# Mutations in a minibinder for a RelE/ParE family toxin

Target, a bacterial type II toxin-antitoxin system RelE/ParE family toxin: MSWRVVLRPEVEGDVAEAAGWYEERHKGLGAMFVEEVITVWDELAENPLLNSRRDQAKNVRWRYPKRFPYRIVYEVFDEERVVVVAAVLHATRADRHWRARV

Starting minibinder, 91 residues: MLKYLEKYEVLYEFPEDKKERREAFRIDALGAFFYNLFIKSGLSDEEAKEKAIVETIKALGIEVKNEEELKKEADKLEEKASKFKVIKEKR

Folding the sequences together gives this model.
């Protein structure tokens, strides 16, 4: 049984901003970033517990796209089989930015 | 009880179908990306929206021959992207 993947409203803007930044550096790189994020959505829908790092205090985890230093932060609701994606932020951003969203 | 709805006030949900999910997100992300670029370049909201849909159609590899086809394709993209639905917490 697959998991439902739902997004917080900030996530669309996170992805668009990151894609824009990459596209300004190299044509086509923004689209590649978007495709890798989509791949992560598919992977979360199949199993959100694999290949992830976990925050000690909450059922919050994060994962990275294959080629980009962006942390995709999500929360797992086991009983409901729901993944709530909270943030897509550059890995160098302070943790407080995604912690405010979970 | 649905804990995620108790915790989060506004959530967006993708279509469950993998193909539809990928398509809806791709359209939405590209559209938002182009819109933001045009706003930053000084275009009005209306101009930025119009140009963003055109660039999104191009990025998807869709060719249009005239304004009628452009409007038709733009409407299709909006419908596909609208398959993200807002899951408001209820009452």
């Amino acid at each position: 049984m697959s998991w439902r993947v739902v997004l917080r409203p900030e996530v669309e803007g996170d992805v668009a901003e990151a894609a824009g930044w990459y596209e300004e550096r190299h044509k086509g790189l923004g689209a590649m970033f978007v495709e890798e994020v989509i791949t992560v959505w598919d992977e979360l829908a199949e199993n959100p517990l694999l290949n992830s790092r976990r925050d000690q205090a909450k059922n919050v985890r994060w994962r990275y796209p294959k080629r980009f230093p962006y942390r995709i932060v999500y929360e797992v609701f086991d009983e409901e089989r729901v993944v709530v994606v909270a943030a897509v932020l550059h890995a160098t951003r302070a943790d407080r930015h995604w912690r405010a969203r979970v | 009880m649905l804990k995620y709805l108790e915790k989060y006030e506004v959530l967006y949900e993708f279509p469950e179908d993998k193909k539809e999910r990928r398509e809806a997100f791709r359209i939405d992300a590209l559209g938002a990306f182009f819109y933001n670029l045009f706003i930053k370049s000084g275009l009005s909201d209306e101009e930025a929206k119009e140009k963003a849909i055109v660039e999104t159609i191009k990025a998807l590899g869709i060719e249009v021959k005239n304004e009628e086809e452009l409007k038709k394709e733009a409407d299709k993209l909006e419908e596909k992207a609208s398959k993200f639905k807002v899951i408001k917490e209820k009452r």

The site spanned the target's Arg4–Leu7 strand, neighbouring strands bearing Phe77 and Val84, and helices presenting nonpolar residues (Val34, Ile38, Trp41) and acidic ones (Glu12, Glu35, Asp42). All structures and binding outcomes here came from computation, not experiment. Each candidate was made from, and compared with, the best design so far, called the template.

## Glu13→Lys

Binder strand residue Glu13 formed a salt bridge with target Arg4 and lay against Val6. The interface after Glu13→Lys was predicted to be far less stable. No reliable pose emerged, plausibly because attraction to Arg4 had become repulsion.

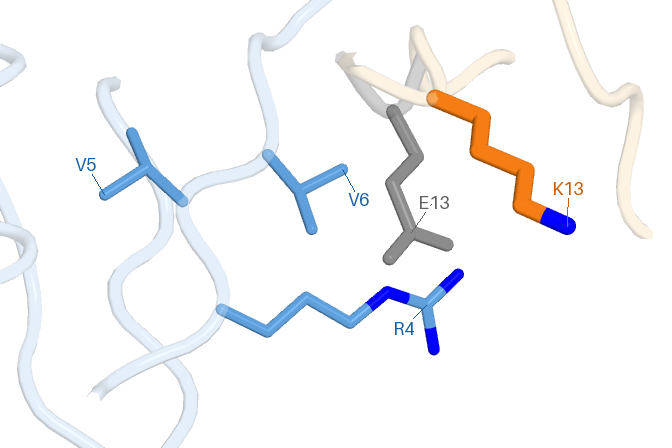
Glu13→Lys near target Arg4, Val5 and Val6, with the old side chain gray, the new one orange and target residues blue. Dashes in these pictures mark polar contacts in a single prediction; only those that persist from model to model count as bonds in the text.

## Tyr12→Lys

Binder Tyr12 shared a backbone hydrogen bond with target Leu7 and touched Pro9. With Tyr12→Lys, predicted binding improved. Lysine kept the backbone bond and added a salt bridge to target Glu12, which likely helped secure the paired strands. This candidate became the template.

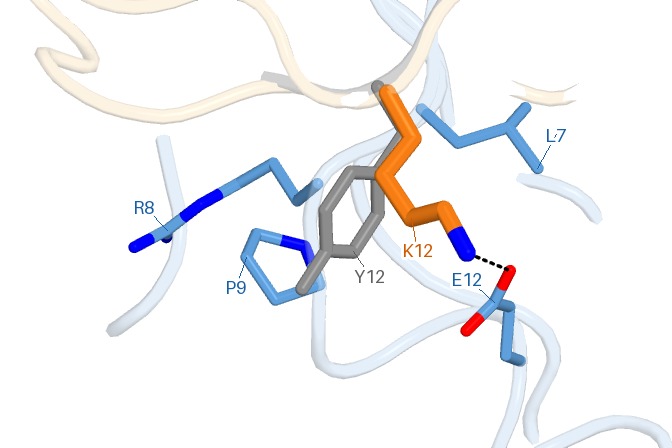
Tyr12→Lys with target Leu7, Arg8, Pro9 and Glu12.

## Phe14→Trp

Binder Phe14, in the loop after the strand, contacted target Val5, Leu7 and Trp41. The tryptophan variant was expected to bind worse. It reached target Ile38 and hydrogen-bonded to Val5 and Asp42, but binder Leu11 and Glu13 lost nonpolar contacts, suggesting that the larger ring disturbed the strand.

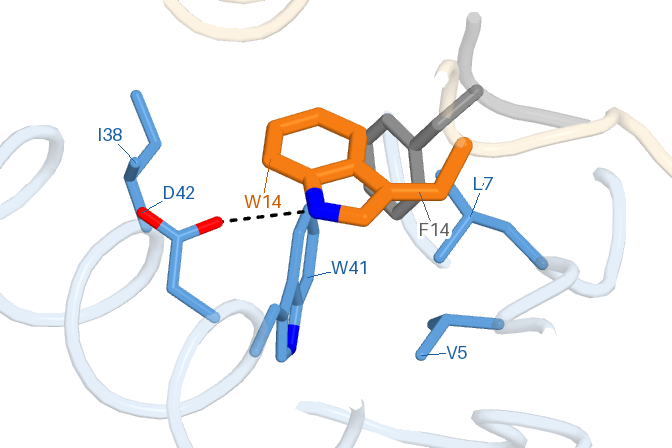
Phe14→Trp with target Val5, Leu7, Ile38, Trp41 and Asp42.

## Phe14→Ala

Alanine replaced the same ring, which lay against target Val5, Leu7 and Trp41. Computed scoring placed Phe14→Ala above the template. Ala14 made a backbone hydrogen bond with target Val5, and binder Arg21 gained a salt bridge to target Glu46. Less bulk may have let the binder settle closer, and the mutation was carried forward.

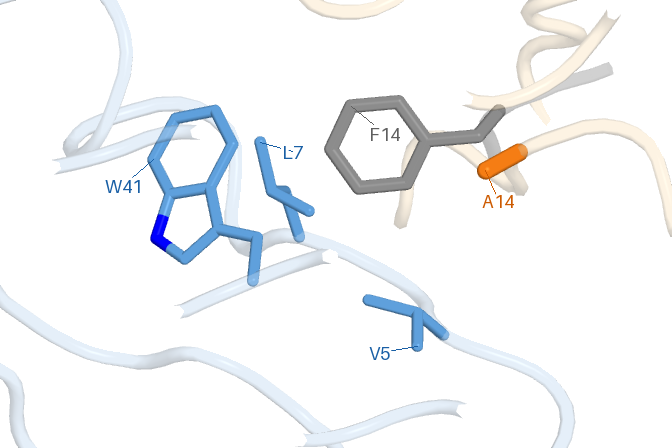
Phe14→Ala with target Val5, Leu7 and Trp41.

## Glu13→Val, Glu16→Gln and Arg26→Ile

Binder Glu13 and Arg26 formed salt bridges with target Arg4 and Glu35, respectively, while Glu16 touched Arg4. Carrying all three mutations, the candidate was predicted to bind far more weakly. Val13 still touched target Val6, Gln16 touched Arg4, and Ile26 met Val34 and Ile38. Both salt bridges were gone, a likely cause, although no single mutation could be blamed.

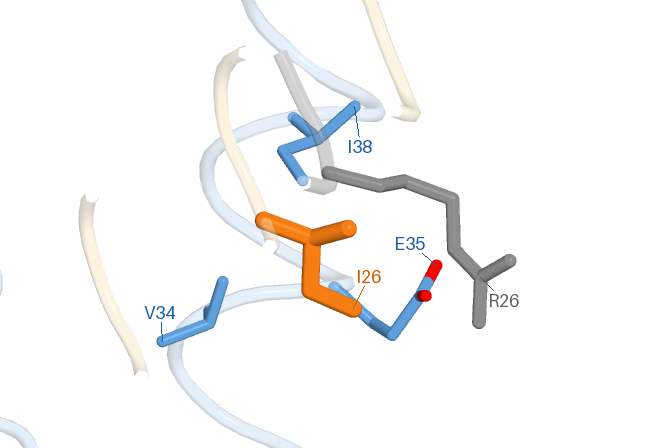
Arg26→Ile with target Val34, Glu35 and Ile38.

## Asp28→Ser

Asp28, on the binder's second helix, sat near the like-charged target Glu12. All told, the serine variant bound more weakly in the model. Serine replaced the apparent repulsion with a hydrogen bond to Glu12, so the local contacts did not explain the decline.

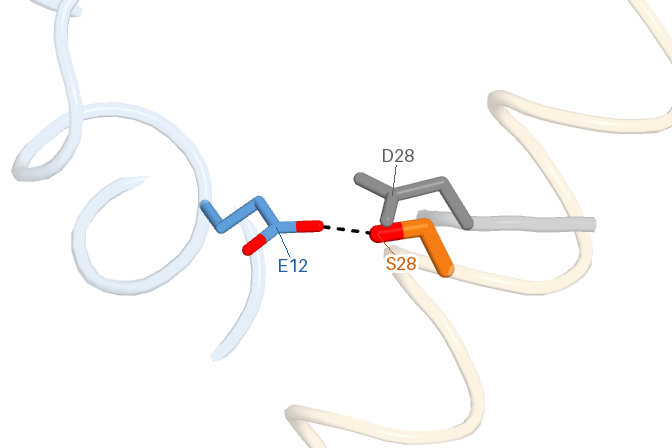
Asp28→Ser beside target Glu12.

## Glu16→Arg

Binder loop residue Glu16 rested against target Arg4. The modelled interface after Glu16→Arg was about as stable as before. Arginine kept the contact despite the like charge, suggesting that charge mattered little at this position. The template was retained.

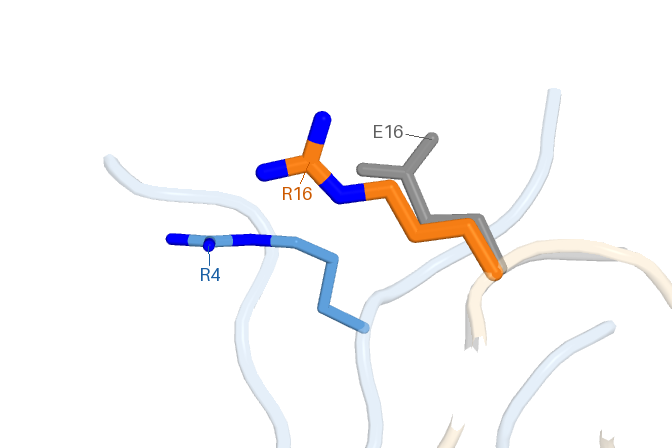
Glu16→Arg beside target Arg4.

## Ala14→Gly

Binder Ala14 was hydrogen-bonded to target Val5 through its backbone. With Ala14→Gly, predicted binding weakened. Glycine made no lasting contact with the target, perhaps because its flexibility loosened the end of the strand.

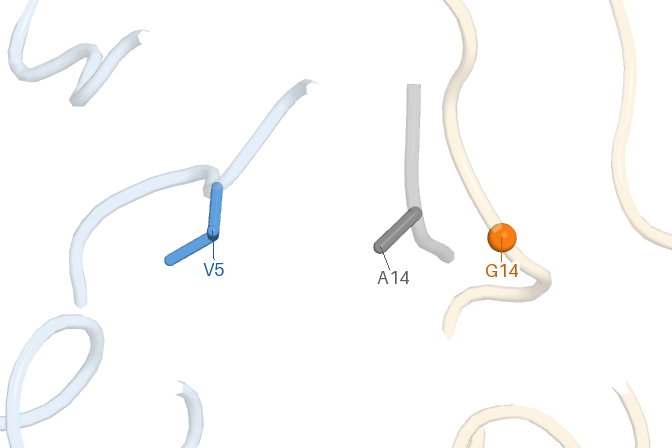
Ala14→Gly beside target Val5.

## Glu13→Pro

Proline replaced the binder glutamate that paired with target Arg4 and touched Val6. This candidate was expected to bind far worse. It had no dependable pose: proline removed the charge and, with its constrained backbone, probably distorted the strand.

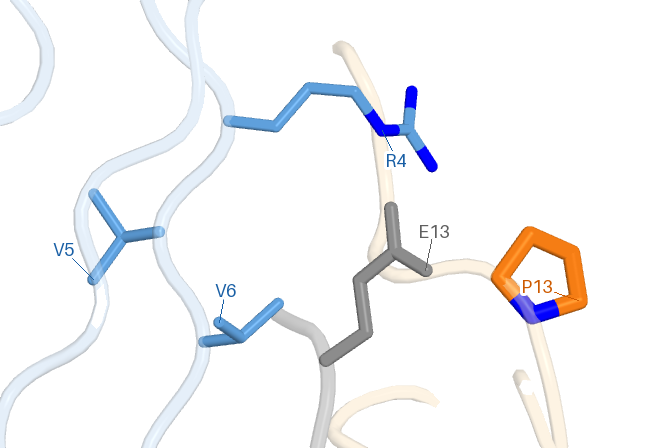
Glu13→Pro laid onto the template's pose, with target Arg4, Val5 and Val6.

## Glu13→Asp

Aspartate shortened the binder side chain contacting target Arg4 and Val6 while preserving its charge. Computed scoring put Glu13→Asp far below the template. Asp13 held no persistent target contact, and contacts shifted elsewhere. The position apparently needed glutamate's reach, or its greater tolerance of strand geometry, as well as its charge.

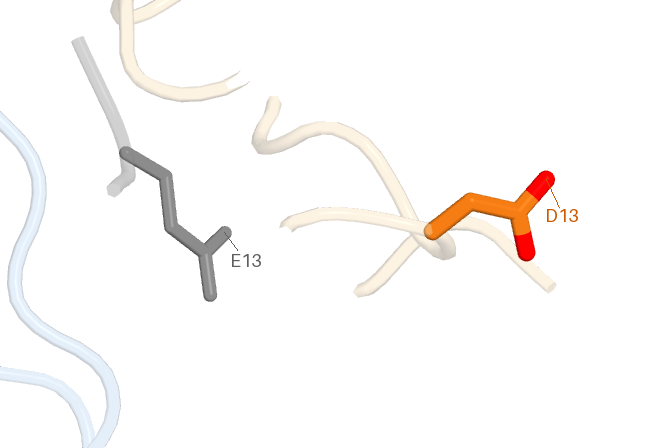
Glu13→Asp, with the template laid onto the new pose and no target residue near enough to draw.

## Ala14→Ser

Serine added a hydroxyl to binder Ala14, the backbone partner of target Val5. Carrying Ala14→Ser, the design was predicted to be a much weaker binder. Ser14 kept the backbone bond and added another hydrogen bond to Val5, but the binder's first helix lost contacts with target Glu75 and Phe77. The binder may have shifted, though the local contacts did not show why.

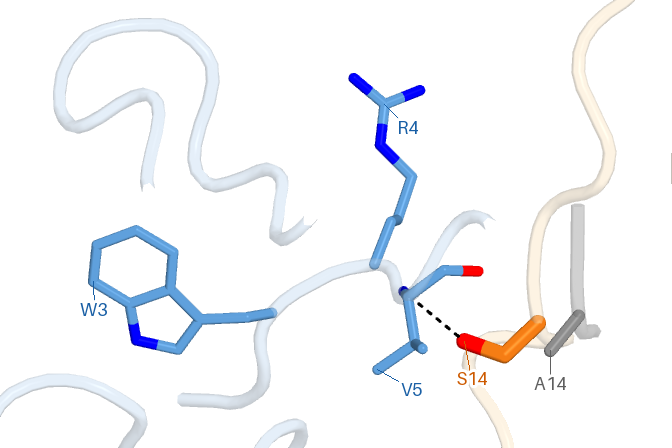
Ala14→Ser with target Trp3, Arg4 and Val5.

## Arg26→Glu

Arg26, on the binder's second helix, formed a salt bridge with target Glu35 and lay against Ile38. Overall, the glutamate variant was computed to bind far more weakly. No convincing pose was found, consistent with repulsion between the new carboxylate and Glu35.

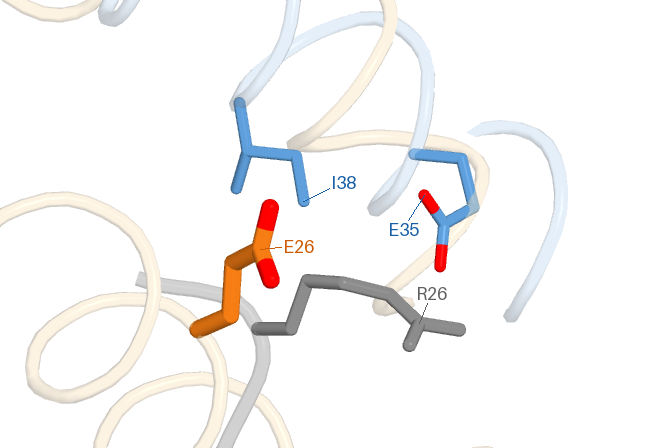
Arg26→Glu laid onto the template's pose, with target Glu35 and Ile38.

## Val10→Trp

Binder strand residue Val10 had touched target Pro9 in the starting design, though no longer after Tyr12→Lys. The interface after Val10→Trp was predicted to be much less stable. The model gave no reliable placement, possibly because the large ring crowded the strand or disturbed the binder's fold.

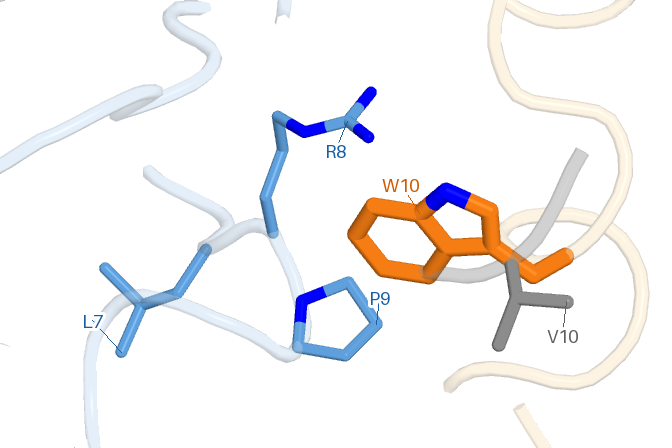
Val10→Trp with target Leu7, Arg8 and Pro9.

## Asp28→Glu, Leu30→Tyr and Asn36→Phe

On the binder's second helix, Asp28 lay near target Glu12, Leu30 touched Ala31 and Val34, and Asn36 touched Ala16. With these mutations, predicted binding held roughly steady. Glu28 pressed against target Glu12, Tyr30 hydrogen-bonded to Glu35, and Phe36 extended to Glu17. Gains may have been offset by the persisting repulsion, and the template stayed unchanged.

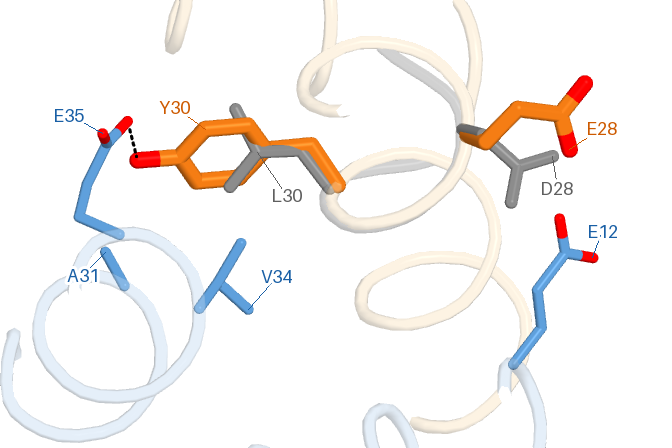
Leu30→Tyr and Asp28→Glu with target Glu12, Ala31, Val34 and Glu35.

## Phe33→Leu

Binder Phe33 lay across two target helices, touching Ala19, Gly20, Glu23, Gly30 and Val34. The leucine variant was expected to bind better. Leu33 kept target Ala19, Glu23 and Gly30, while binder Phe25 regained contact with target Val15 and Val37. The smaller side chain plausibly seated the helix better, and this candidate became the template.

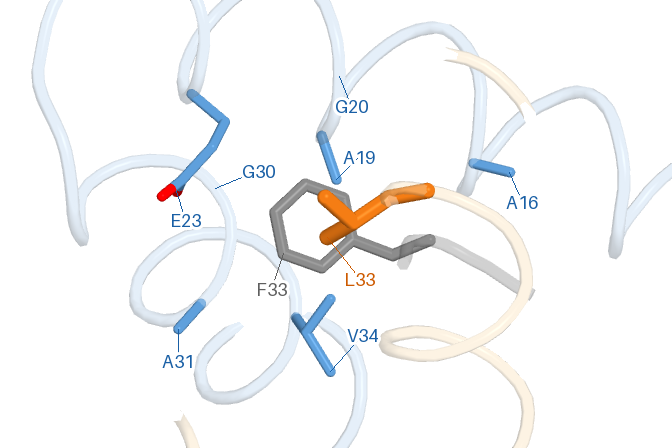
Phe33→Leu with target Ala16, Ala19, Gly20, Glu23, Gly30, Ala31 and Val34.

## Ala32→Leu

Binder Ala32 only grazed target Ala16. Computed scoring placed Ala32→Leu about level with the template. Leucine contacted target Glu12 and Ala16, but this surface was perhaps too exposed to reward extra bulk. The mutation was not kept.

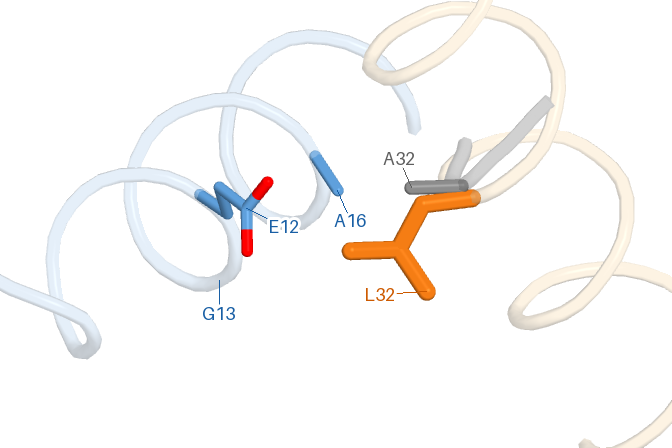
Ala32→Leu with target Glu12, Gly13 and Ala16.

## Leu2→Lys, Lys19→Glu and Asp28→Asn

Binder Leu2 brushed target Glu80, Lys19 had no regular target partner, and Asp28 faced target Glu12. Carrying all three mutations, the candidate was predicted to be a stronger binder. Lys2 and Asn28 made only marginal contact, and Glu19 essentially none. Relief of repulsion from Glu12 may have contributed, but Ser28 had also removed that charge without benefit, so the cause remained unresolved. All three were carried forward.

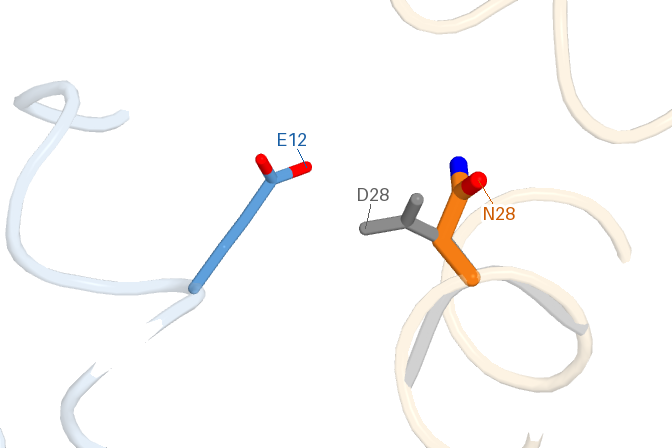
Asp28→Asn beside target Glu12.

## Arg21→Lys, Arg22→Phe and Phe25→Asn

Binder Arg21 and Arg22 formed salt bridges with target Asp42, and Phe25 nestled among target Leu7, Val15, Val37, Ile38 and Trp41. All told, this variant was predicted to bind far more weakly. It lacked a credible pose. Losing a nonpolar anchor and altering the charge pairs could both have contributed, but their effects were not separated.

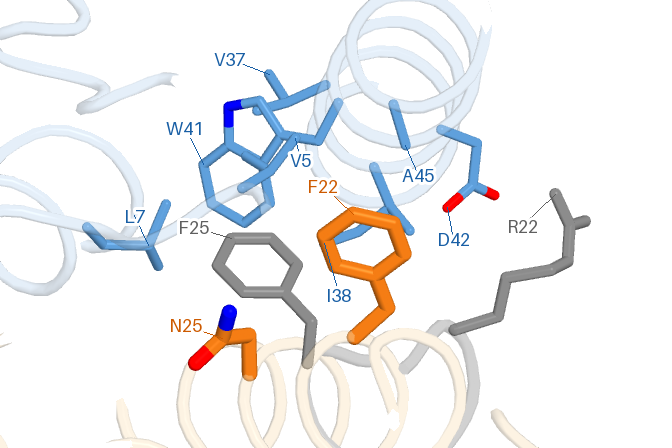
Phe25→Asn and Arg22→Phe with target Val5, Leu7, Val37, Ile38, Trp41, Asp42 and Ala45.

## Final design and what the predictions favored

The best design combined Leu2→Lys, Tyr12→Lys, Phe14→Ala, Lys19→Glu, Asp28→Asn and Phe33→Leu. It had a confidently modelled interface and was predicted to bind far better than the starting design.

Final sequence: MKKYLEKYEVLKEAPEDKEERREAFRINALGALFYNLFIKSGLSDEEAKEKAIVETIKALGIEVKNEEELKKEADKLEEKASKFKVIKEKR

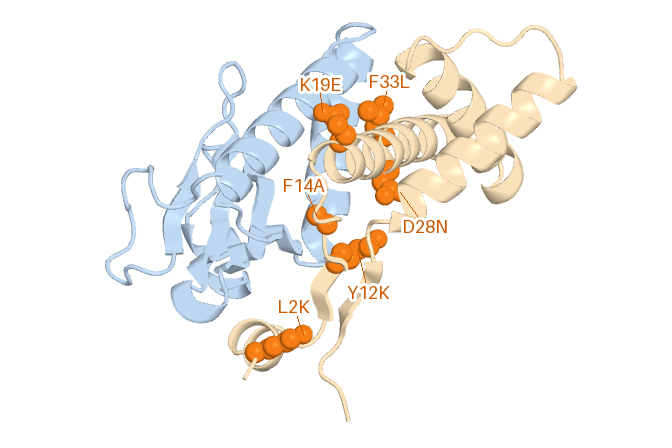
The final complex, with the target pale blue, the binder pale orange and side chains differing from the start as orange spheres.

The predictions favored a binder strand paired with the target's, carrying lysine at position 12 for target Glu12, glutamate at 13 for Arg4, and alanine at 14 beside Val5. On the binder's second helix, they favored arginine at 26 for target Glu35 and leucine over phenylalanine at 33. Binder Arg21 and Arg22 paired with target Asp42, and Phe25 filled a nonpolar patch, although these were tested only together. Binder Tyr4 and Tyr8 covered target Phe77 and Val84 but were never varied.

The predictions disfavored charge reversal at binder positions 13 and 26, aspartate or proline at 13, tryptophan at 10, serine at 28, and aromatic residues, glycine or serine at 14. Added contacts alone did not ensure better predicted binding; well-placed charge pairs and side chains of fitting size appeared to matter more.